# An antibody Fv against an MnmC-like methyltransferase domain

The target is an MnmC-like methyltransferase domain-containing protein from Oceanithermus: MEVRPTGDGSLSLRHPVHGEGYHPAAGAVGQAERLYLRGSGAHADARPRIFELGFGLGVNFAVTLRHARRRGAFLDYRAVEAQPVPLEGLEAVLRPLDPELFARIAPHWGGSFAVATREFRLRLEVLRVQDWSPAGERIRYVYFDPFSPRADPEVWTPPVYRKMFDLLEPGGTLVTYSVAGRVRRGLADVGFGVERIPGWGGKRHWLRARRPA

The starting binder is an antibody Fv: VH: DVQLQESGPSLVKPSQTLSLTCSVTGDSVTSGYWSWIRKFPGNRLEYMGYVFNTGTTDYNPSLKSRISITRDTSKNQYYLDLNSVTTEDTATYYCANGNLRYWGQGTLVTVSA VL: DIVLTQSPATLSVTPGNSVSLSCRASQSVGILLHWYQQKSHESPRLLIKYASTRLSGIPSRFRGRGRGTRFRLSINSVETEDFGMYFCQQPLSNPLTFGGGTKLEIK

Backbone model:
Amino acid sequence: MEVRPTGDGSLSLRHPVHGEGYHPAAGAVGQAERLYLRGSGAHADARPRIFELGFGLGVNFAVTLRHARRRGAFLDYRAVEAQPVPLEGLEAVLRPLDPELFARIAPHWGGSFAVATREFRLRLEVLRVQDWSPAGERIRYVYFDPFSPRADPEVWTPPVYRKMFDLLEPGGTLVTYSVAGRVRRGLADVGFGVERIPGWGGKRHWLRARRPA
Amino acid sequence: DVQLQESGPSLVKPSQTLSLTCSVTGDSVTSGYWSWIRKFPGNRLEYMGYVFNTGTTDYNPSLKSRISITRDTSKNQYYLDLNSVTTEDTATYYCANGNLRYWGQGTLVTVSA
Amino acid sequence: DIVLTQSPATLSVTPGNSVSLSCRASQSVGILLHWYQQKSHESPRLLIKYASTRLSGIPSRFRGRGRGTRFRLSINSVETEDFGMYFCQQPLSNPLTFGGGTKLEIK
């Protein structure tokens, strides 16, 4: 497992199976802030209910939590991760980003777990999203952050997009880093209204998909 | 290969500020996080704190009122300032990377009138 | 603060014999415990991470075991280069803390 800086001074790890970093080179913290948090609209919600596909190093969660903390919002966060990073990677990236969060989740790391505080609830399930079934949760925002379509093609498929569509409440939003035409069309085919949104850190665009109200 | 090297005075008078420099080669101080540790006479090690690539810091609470860790990205260096020292601050000071895998060779600082 | 208590403080051994060093944490750290070696006039050297994982280049005679609050470092067939100080360290909670050390010395 190799730790590498990204363009905004954040860190990433290369996954031993896929050979990709957990976040793009344009910066993991910048991407979490601009694409996932702000691009979804979760930054303006008093009680954001979020599902993340691809928990990775937990950067999206930590950035979202930091923002929720500042405004007194309660964060309800669910995630699915097929292959948790080694603990060394979490220690290298999440720990300096939010040492209290690291101390709270590190003892449970490697398997499925749930952690709750007065500020947030986090449930992480370790399995493939194809094998995961929602248990009636009401989700307003989806952070769609798995490895690329080349690295993990079974995730970037209509059945998974359908699952995300059904998971979101009407009017809910999905955001993702991929701008691939096949991804855009696949999301549209399952019923999302899809738009490109301005990128950051050298990236021209990202995708935002809305479930109609 | 990451290498770290401490530099600074070996003797500091009580009530003064102890200031040390860590020079880093083989990695950037904007990559990951960078630590200071000290070893007292009698072999007790104390973690002092770190600076993260964004400039964020976290300090040992026992030192929080007196410690500052900063960096200069153009020189690829980071620094320790410890204010209002006493003879009890006499120690060998080490810089290290964030996961404490790579350490400098250490520099003995004696606090004496 | 998580206090790490190492025992014994000093361990005298004839090269070729095996030893075991203890580290006890004041509260559970899971597997988040590291072992360092420090020889005279050298900086600390990381030997074992996460209770039991040897770093690349560390001889197989070094073995770490434990989880929770009780950890041990074993050295089978001690060699002359193994003499020095050994420290455990927890990376779970701030402030990060070290044990008081075990001095391994020639008998």
């Amino acid at each position: 497992m190799e730790v590498r800086p990204t363009g905004d001074g954040s860190l990433s790890l290369r996954h031993p199976v896929h050979g990709e970093g957990y976040h793009p080179a344009a910066g993991a913290v910048g991407q979490a802030e601009r694409l996932y948090l702000r691009g979804s609209g979760a930054h303006a919600d008093a009680r954001p209910r979020i599902f993340e596909l691809g928990f990775g190093l937990g950067v999206n969660f930590a950035v979202t939590l930091r923002h929720a903390r500042r405004r007194g919002a309660f964060l309800d966060y669910r995630a699915v991760e097929a292959q948790p990073v080694p603990l060394e990677g979490l220690e290298a990236v999440l720990r300096p980003l939010d040492p209290e969060l690291f101390a709270r989740i590190a003892p449970h790391w490697g398997g499925s777990f749930a952690v709750a505080t007065r500020e947030f609830r986090l449930r992480l399930e370790v399995l493939r999203v194809q094998d995961w079934s929602p248990a009636g949760e009401r989700i307003r925002y989806v952070y769609f952050d798995p490895f690329s379509p080349r690295a993990d093609p079974e995730v970037w498929t209509p059945p998974v997009y359908r699952k995300m569509f059904d998971l979101l409440e009407p009017g809910g939003t999905l955001v993702t880093y991929s701008v691939a035409g096949r991804v855009r069309r696949g999301l549209a085919d399952v019923g999302f209204g899809v738009e490109r949104i301005p990128g950051w850190g050298g990236k021209r665009h990202w995708l935002r998909a809305r479930r109609p109200a | 290969d990451v290498q770290l090297q401490e530099s600074g005075p070996s003797l500091v008078k009580p009530s003064q500020t102890l200031s040390l420099t860590c020079s880093v080669t083989g990695d950037s101080v904007t990559s990951g996080y960078w630590s200071w540790i000290r070893k007292f006479p009698g072999n007790r090690l104390e973690y002092m704190g770190y600076v993260f690539n964004t400039g964020t810091t976290d300090y040992n609470p026992s030192l929080k009122s007196r410690i500052s860790i900063t960096r200069d990205t153009s020189k690829n260096q980071y620094y320790l300032d410890l204010n209002s020292v006493t003879t009890e601050d006499t120690a060998t000071y080490y810089c290290a990377n964030g996961n404490l895998r790579y350490w400098g060779q250490g520099t003995l600082v004696t606090v004496s009138a | 603060d998580i206090v790490l208590t190492q025992s014994p403080a000093t361990l005298s051994v004839t090269p070729g014999n095996s030893v075991s060093l203890s580290c006890r944490a004041s509260q559970s750290v899971g597997i988040l415990l590291h072992w360092y070696q420090q020889k005279s006039h050298e900086s600390p050297r990381l030997l074992i991470k996460y209770a039991s994982t040897r770093l690349s280049g560390i001889p197989s005679r070094f073995r770490g075991r434990g989880r929770g609050t009780r950890f041990r470092l074993s050295i089978n067939s001690v060699e002359t280069e193994d003499f020095g100080m050994y420290f455990c360290q927890q990376p779970l909670s701030n402030p990060l803390t070290f044990g008081g050390g075990t001095k391994l010395e020639i008998k």

The site is a mostly helical surface, where the target's charged E88, E91 and R95 lie among nonpolar residues such as L87, A92, P96 and F102. The heavy chain also reaches target P5 and G9, near the N-terminus. Numbering is sequential along each chain.

All structures and outcomes here are predictions, with no measured affinities behind them. Each variant is built on and compared with the reference, meaning the best design so far.

## Around the target's charged residues

Light-chain L96, in CDR-L3, rests against target R95. Is the Fv a worse binder after L96D? Yes, it is predicted to bind far worse. Aspartate could in principle pair with arginine, but no reliable binding mode emerges. An opposite charge is apparently not enough in this setting.

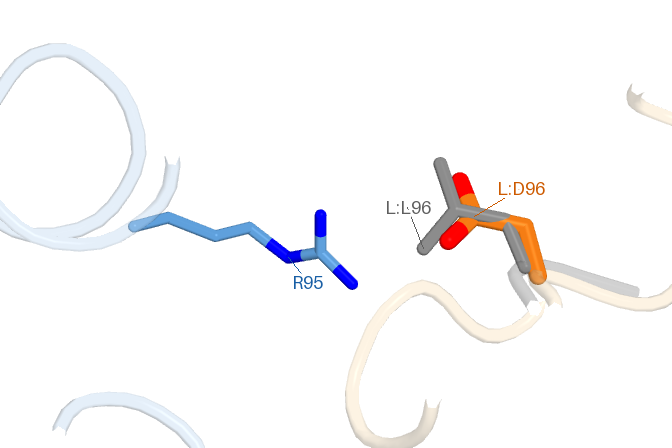
Light-chain L96D overlaid on the reference pose near target R95, with the old side chain gray, the new one orange and target residues blue. Dashes in these pictures mark polar contacts in a single prediction; a bond that most other predictions lack is treated as absent in the text.

Light-chain Y50, in CDR-L2, touches target L87 and E88 and hydrogen-bonds to E91 and the E88 backbone. Does Y50W strengthen the hold? No, predicted binding gets much weaker, and the Fv's placement becomes uncertain. Tryptophan is aromatic too, but its larger ring and lack of a hydroxyl probably disrupt those bonds.

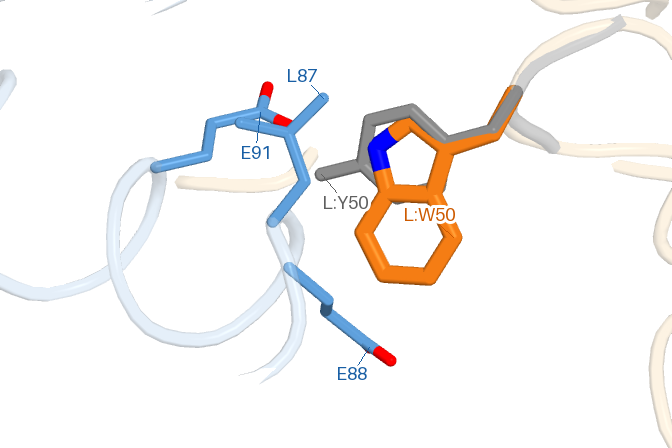
Light-chain Y50W overlaid on the reference pose, with target L87, E88 and E91.

Light-chain P91, in CDR-L3, contacts target E91, and its backbone hydrogen-bonds to target R95. What is the net effect of P91Y? A large predicted loss, with no dependable complex. Proline may shape the loop, or the space may be too small for tyrosine.

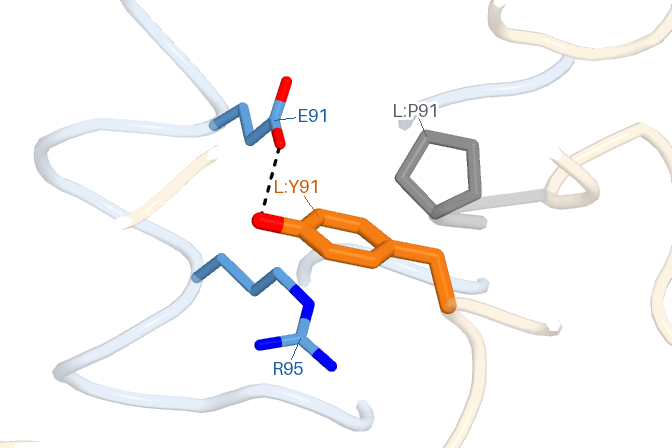
Light-chain P91Y with target E91 and R95.

Heavy-chain T54, in CDR-H2, has no consistent contact with the target. How does T54S change binding? It sharply erodes predicted binding and leaves the docking unsettled. Only a methyl group is removed, and the contacts do not explain the result.

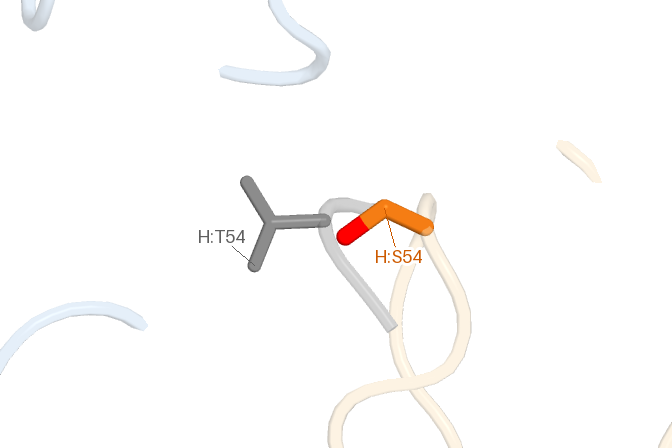
Heavy-chain T54S, with no target residue close enough to draw.

Back at light-chain Y50, the ring meets target L87 and E88, with hydrogen bonds to E91 and the E88 backbone. Does Y50R weaken or strengthen binding? It greatly weakens predicted binding, and no clear pose remains. Arginine seems a natural partner for glutamates, but it likely cannot reproduce tyrosine's combination of ring and hydroxyl.

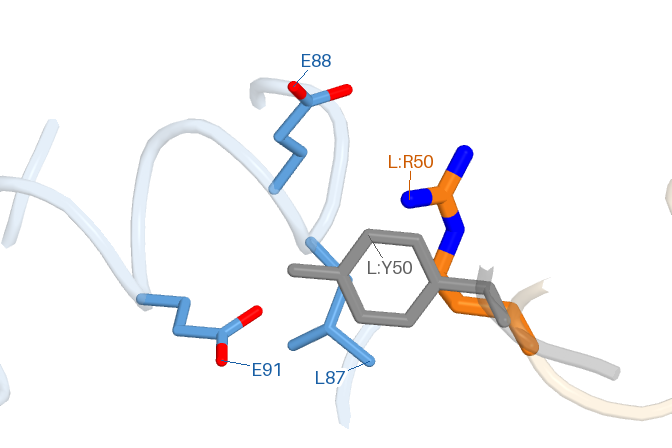
Light-chain Y50R with target L87, E88 and E91.

Light-chain G30, in CDR-L1, makes no lasting contact, while light-chain P91 meets target E91 and R95. In which direction do G30E and P91R together push binding? Steeply downward in the prediction, with no trustworthy pose. Losing proline is a plausible cause given P91Y, though either edit could contribute.

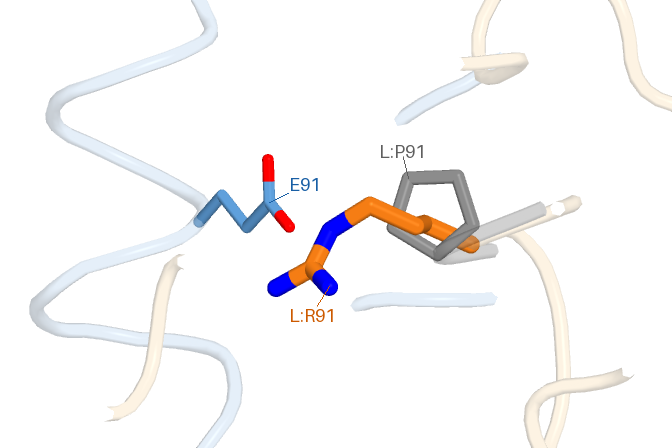
Light-chain P91R overlaid on the reference pose, with target E91.

## The nonpolar patches at target P96 and F102

Heavy-chain Y50, in CDR-H2, lies against target P96 and hydrogen-bonds to its backbone. Does Y50I make a worse binder than the reference? Yes, a far worse one by prediction, with no settled orientation. Aromatic faces often sit well against proline rings, and the shorter, branched isoleucine probably cannot supply that fit.

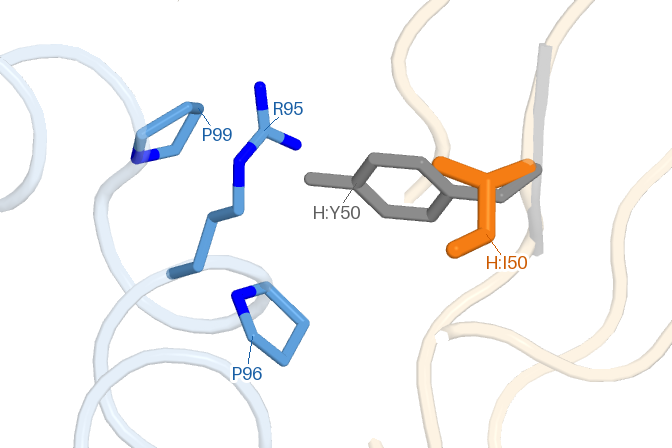
Heavy-chain Y50I overlaid on the reference pose, with target R95, P96 and P99.

Heavy-chain Y33, in CDR-H1, covers target A92 and P96, while light-chain L32, in CDR-L1, nestles against target L87, F102 and A106. Do Y33W and L32M together strengthen the hold? No, predicted binding gets weaker.

The pose shifts, and the tryptophan touches target R95 and P96, leaving A92. The methionine keeps leucine's partners. The bigger ring may nudge the Fv aside, but the effects of the two edits cannot be separated.

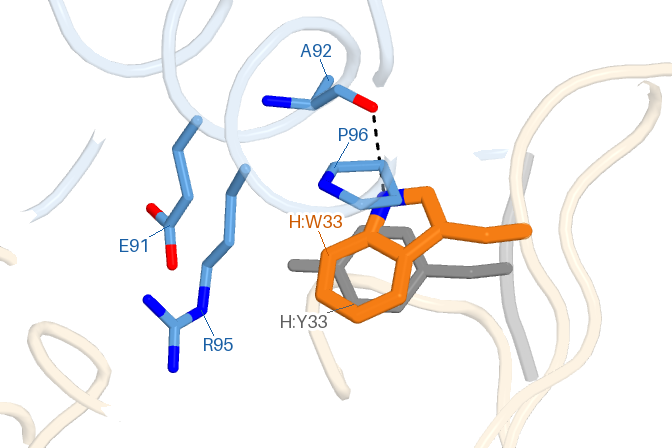
Heavy-chain Y33W with target E91, A92, R95 and P96.

What is the net effect of light-chain L32K, which replaces the leucine touching target L87, F102 and A106? A large loss in computed binding, with no reliable complex. Burying a charge against this nonpolar patch is probably costly.

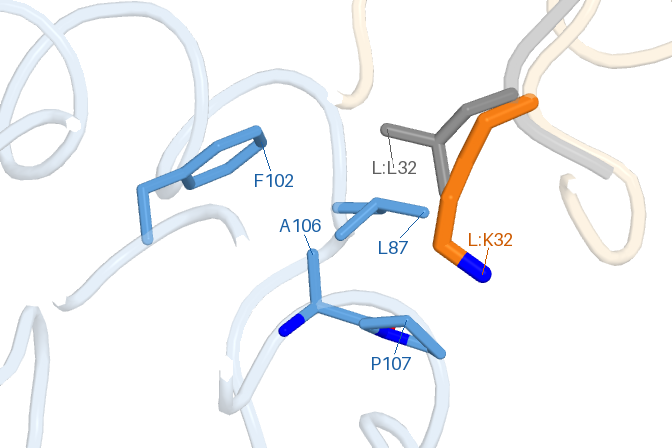
Light-chain L32K overlaid on the reference pose, with target L87, F102, A106 and P107.

Heavy-chain Y33M swaps the ring over target A92 and P96 for a flexible side chain. How does binding change? It is predicted to erode severely, and the Fv has no clear placement. Taken with the tryptophan variant, this suggests that tyrosine's particular size and shape matter here.

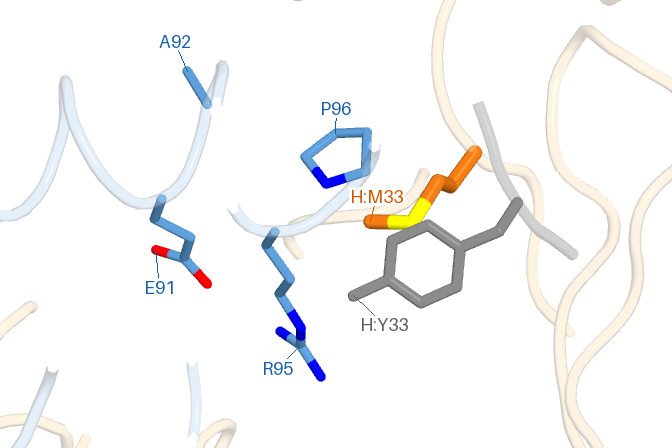
Heavy-chain Y33M with target E91, A92, R95 and P96.

## CDR-L1 and the surface it faces

Light-chain I31 touches target L87, and light-chain N94, in CDR-L3, hydrogen-bonds to target R95. Do I31V and N94H together weaken or strengthen binding? They weaken modelled binding greatly, leaving the pose uncertain. Valine may fall short of its partner, or histidine may fail to replace asparagine's hydrogen bond, but neither edit is tested alone.

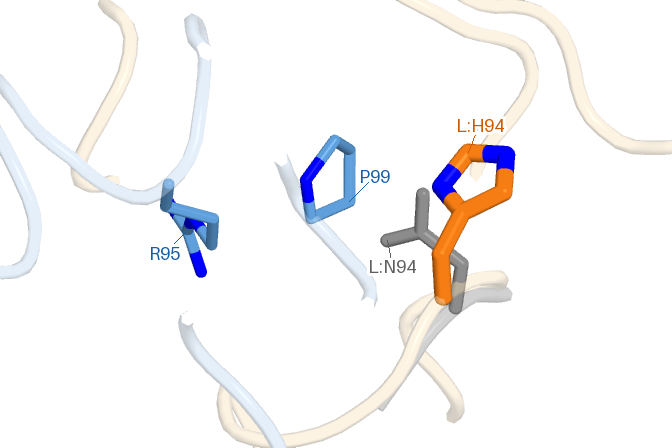
Light-chain N94H with target R95 and P99.

Light-chain G30 has no side chain and no steady partner on the target. In which direction does G30S push binding? Upward, according to the prediction, so this variant replaces the starting design as the reference.

The serine touches target P107. Elsewhere, heavy-chain S31 gains a hydrogen bond to the target's V3 backbone, while heavy-chain N53 gains one to the target's S10 backbone and touches its L11. Heavy-chain Y50 loses its hydrogen bond to target P96. A small side chain may fill spare room and let the whole Fv settle a little differently.

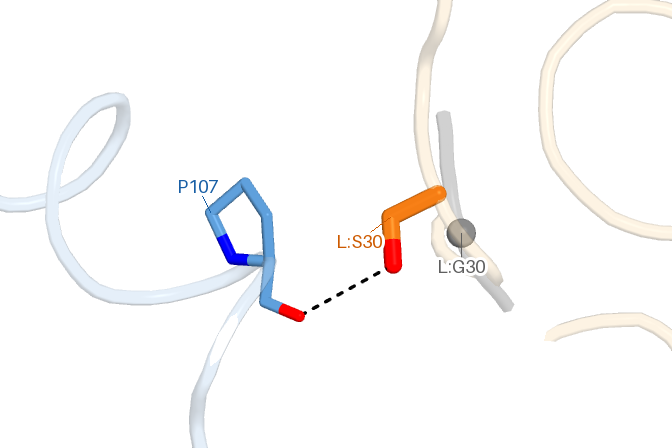
Light-chain G30S with target P107.

In this reference, heavy-chain S31 bonds to the target's V3 backbone, and light-chain L32 still meets target L87, F102 and A106. Is the Fv a worse binder after S31T and L32M? Yes, it is expected to bind far worse.

The methionine keeps the same partners, but the pose shifts and the threonine finds no stable contact. Heavy-chain N53 also loses its hold on target G9 and S10. Threonine's extra methyl may disturb this edge. However, both variants containing L32M shift and lose ground, so methionine is also a suspect.

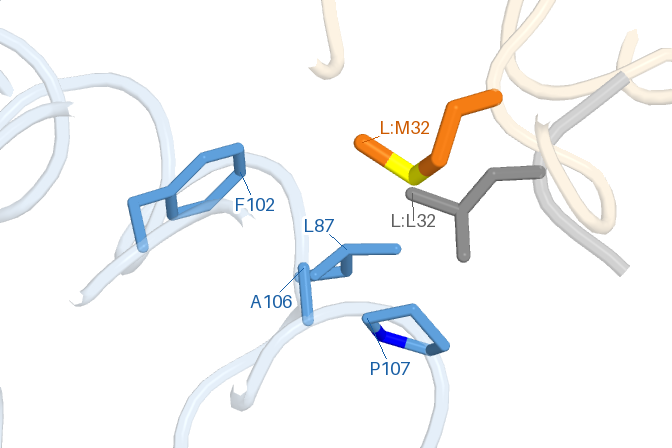
Light-chain L32M with target L87, F102, A106 and P107.

Light-chain L32F puts an aromatic ring where leucine meets target L87, F102 and A106. Does it strengthen the hold? No, predicted binding gets much weaker, and no convincing pose appears. The patch seems to need leucine's shape as well as its nonpolar character.

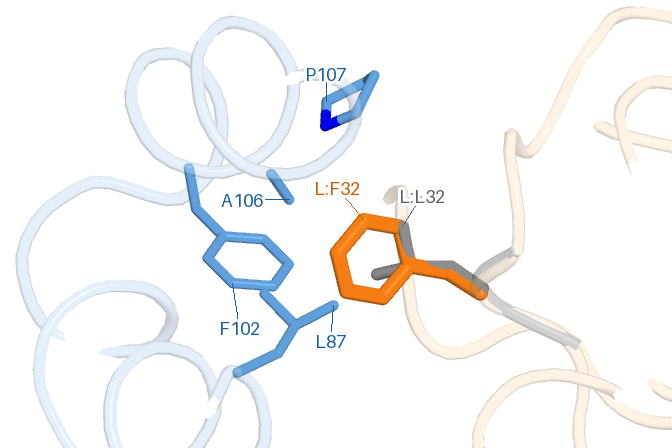
Light-chain L32F overlaid on the reference pose, with target L87, F102, A106 and P107.

## CDR-H3 and CDR-L3

Heavy-chain N99, in CDR-H3, only grazes target E88 and E91, while light-chain L96 rests against target R95. What is the net effect of N99L with L96D? A gain in predicted binding, and both edits join G30S in the reference.

The new leucine sits against target E88, E91 and A92, and the aspartate forms a salt bridge with target R95. The heavy-chain contacts with target V3, S10 and L11 disappear. Leucine can suit such a surface because glutamate has a nonpolar stem beneath its charged tip.

L96D alone is strongly unfavorable in the starting design, so context appears to matter. The leucine may steady the interface enough for the salt bridge to form. However, N99L is never tested alone and G30S is now present too, so no single edit can take the credit.

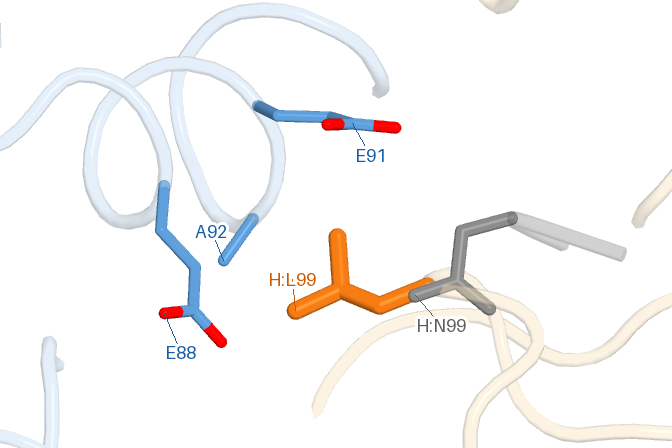
Heavy-chain N99L with target E88, E91 and A92.

## The whole interface

The best design carries light-chain G30S and L96D with heavy-chain N99L. It has a confidently modelled interface and is predicted to bind far better than the starting Fv.

Its sequence is: VH: DVQLQESGPSLVKPSQTLSLTCSVTGDSVTSGYWSWIRKFPGNRLEYMGYVFNTGTTDYNPSLKSRISITRDTSKNQYYLDLNSVTTEDTATYYCANGLLRYWGQGTLVTVSA VL: DIVLTQSPATLSVTPGNSVSLSCRASQSVSILLHWYQQKSHESPRLLIKYASTRLSGIPSRFRGRGRGTRFRLSINSVETEDFGMYFCQQPLSNPDTFGGGTKLEIK

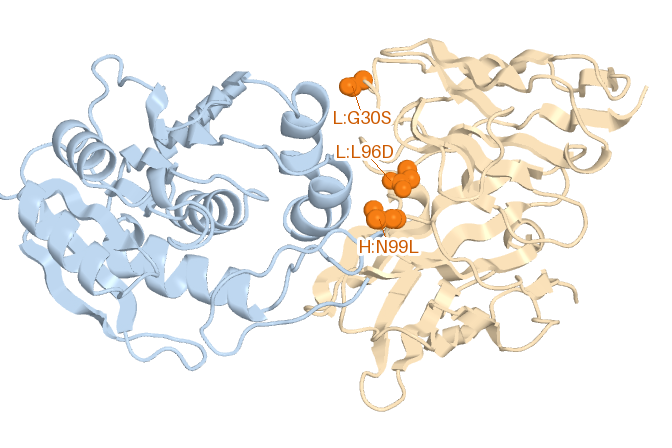
The final complex, with the target pale blue, the binder pale orange and side chains that differ from the start as orange spheres.

The predictions favor aromatic rings around target P96, supplied by heavy-chain Y33, Y50 and F52. In the final design, that Y33 also hydrogen-bonds to target R95 and the E91 backbone. The target's nonpolar surface at L87, F102, A103, A106 and P107 is met by aliphatic light-chain I31, L32 and L92, with a small serine at light-chain position 30.

Around the target's charges, the favored design combines close packing with polar partners. Light-chain K49 forms a salt bridge with target E88, light-chain Y50 hydrogen-bonds to target E91, and light-chain P91 rests against that same glutamate. Heavy-chain L99 lies along this helical stretch, and light-chain D96 pairs with target R95, an arrangement favored only in the variant that has both.

The predictions argue against replacing the contact tyrosines or light-chain P91, putting charge or a ring at light-chain position 32, and relying on opposite charges alone. They also favor keeping heavy-chain T54, where even a conservative edit away from the contacts proves costly.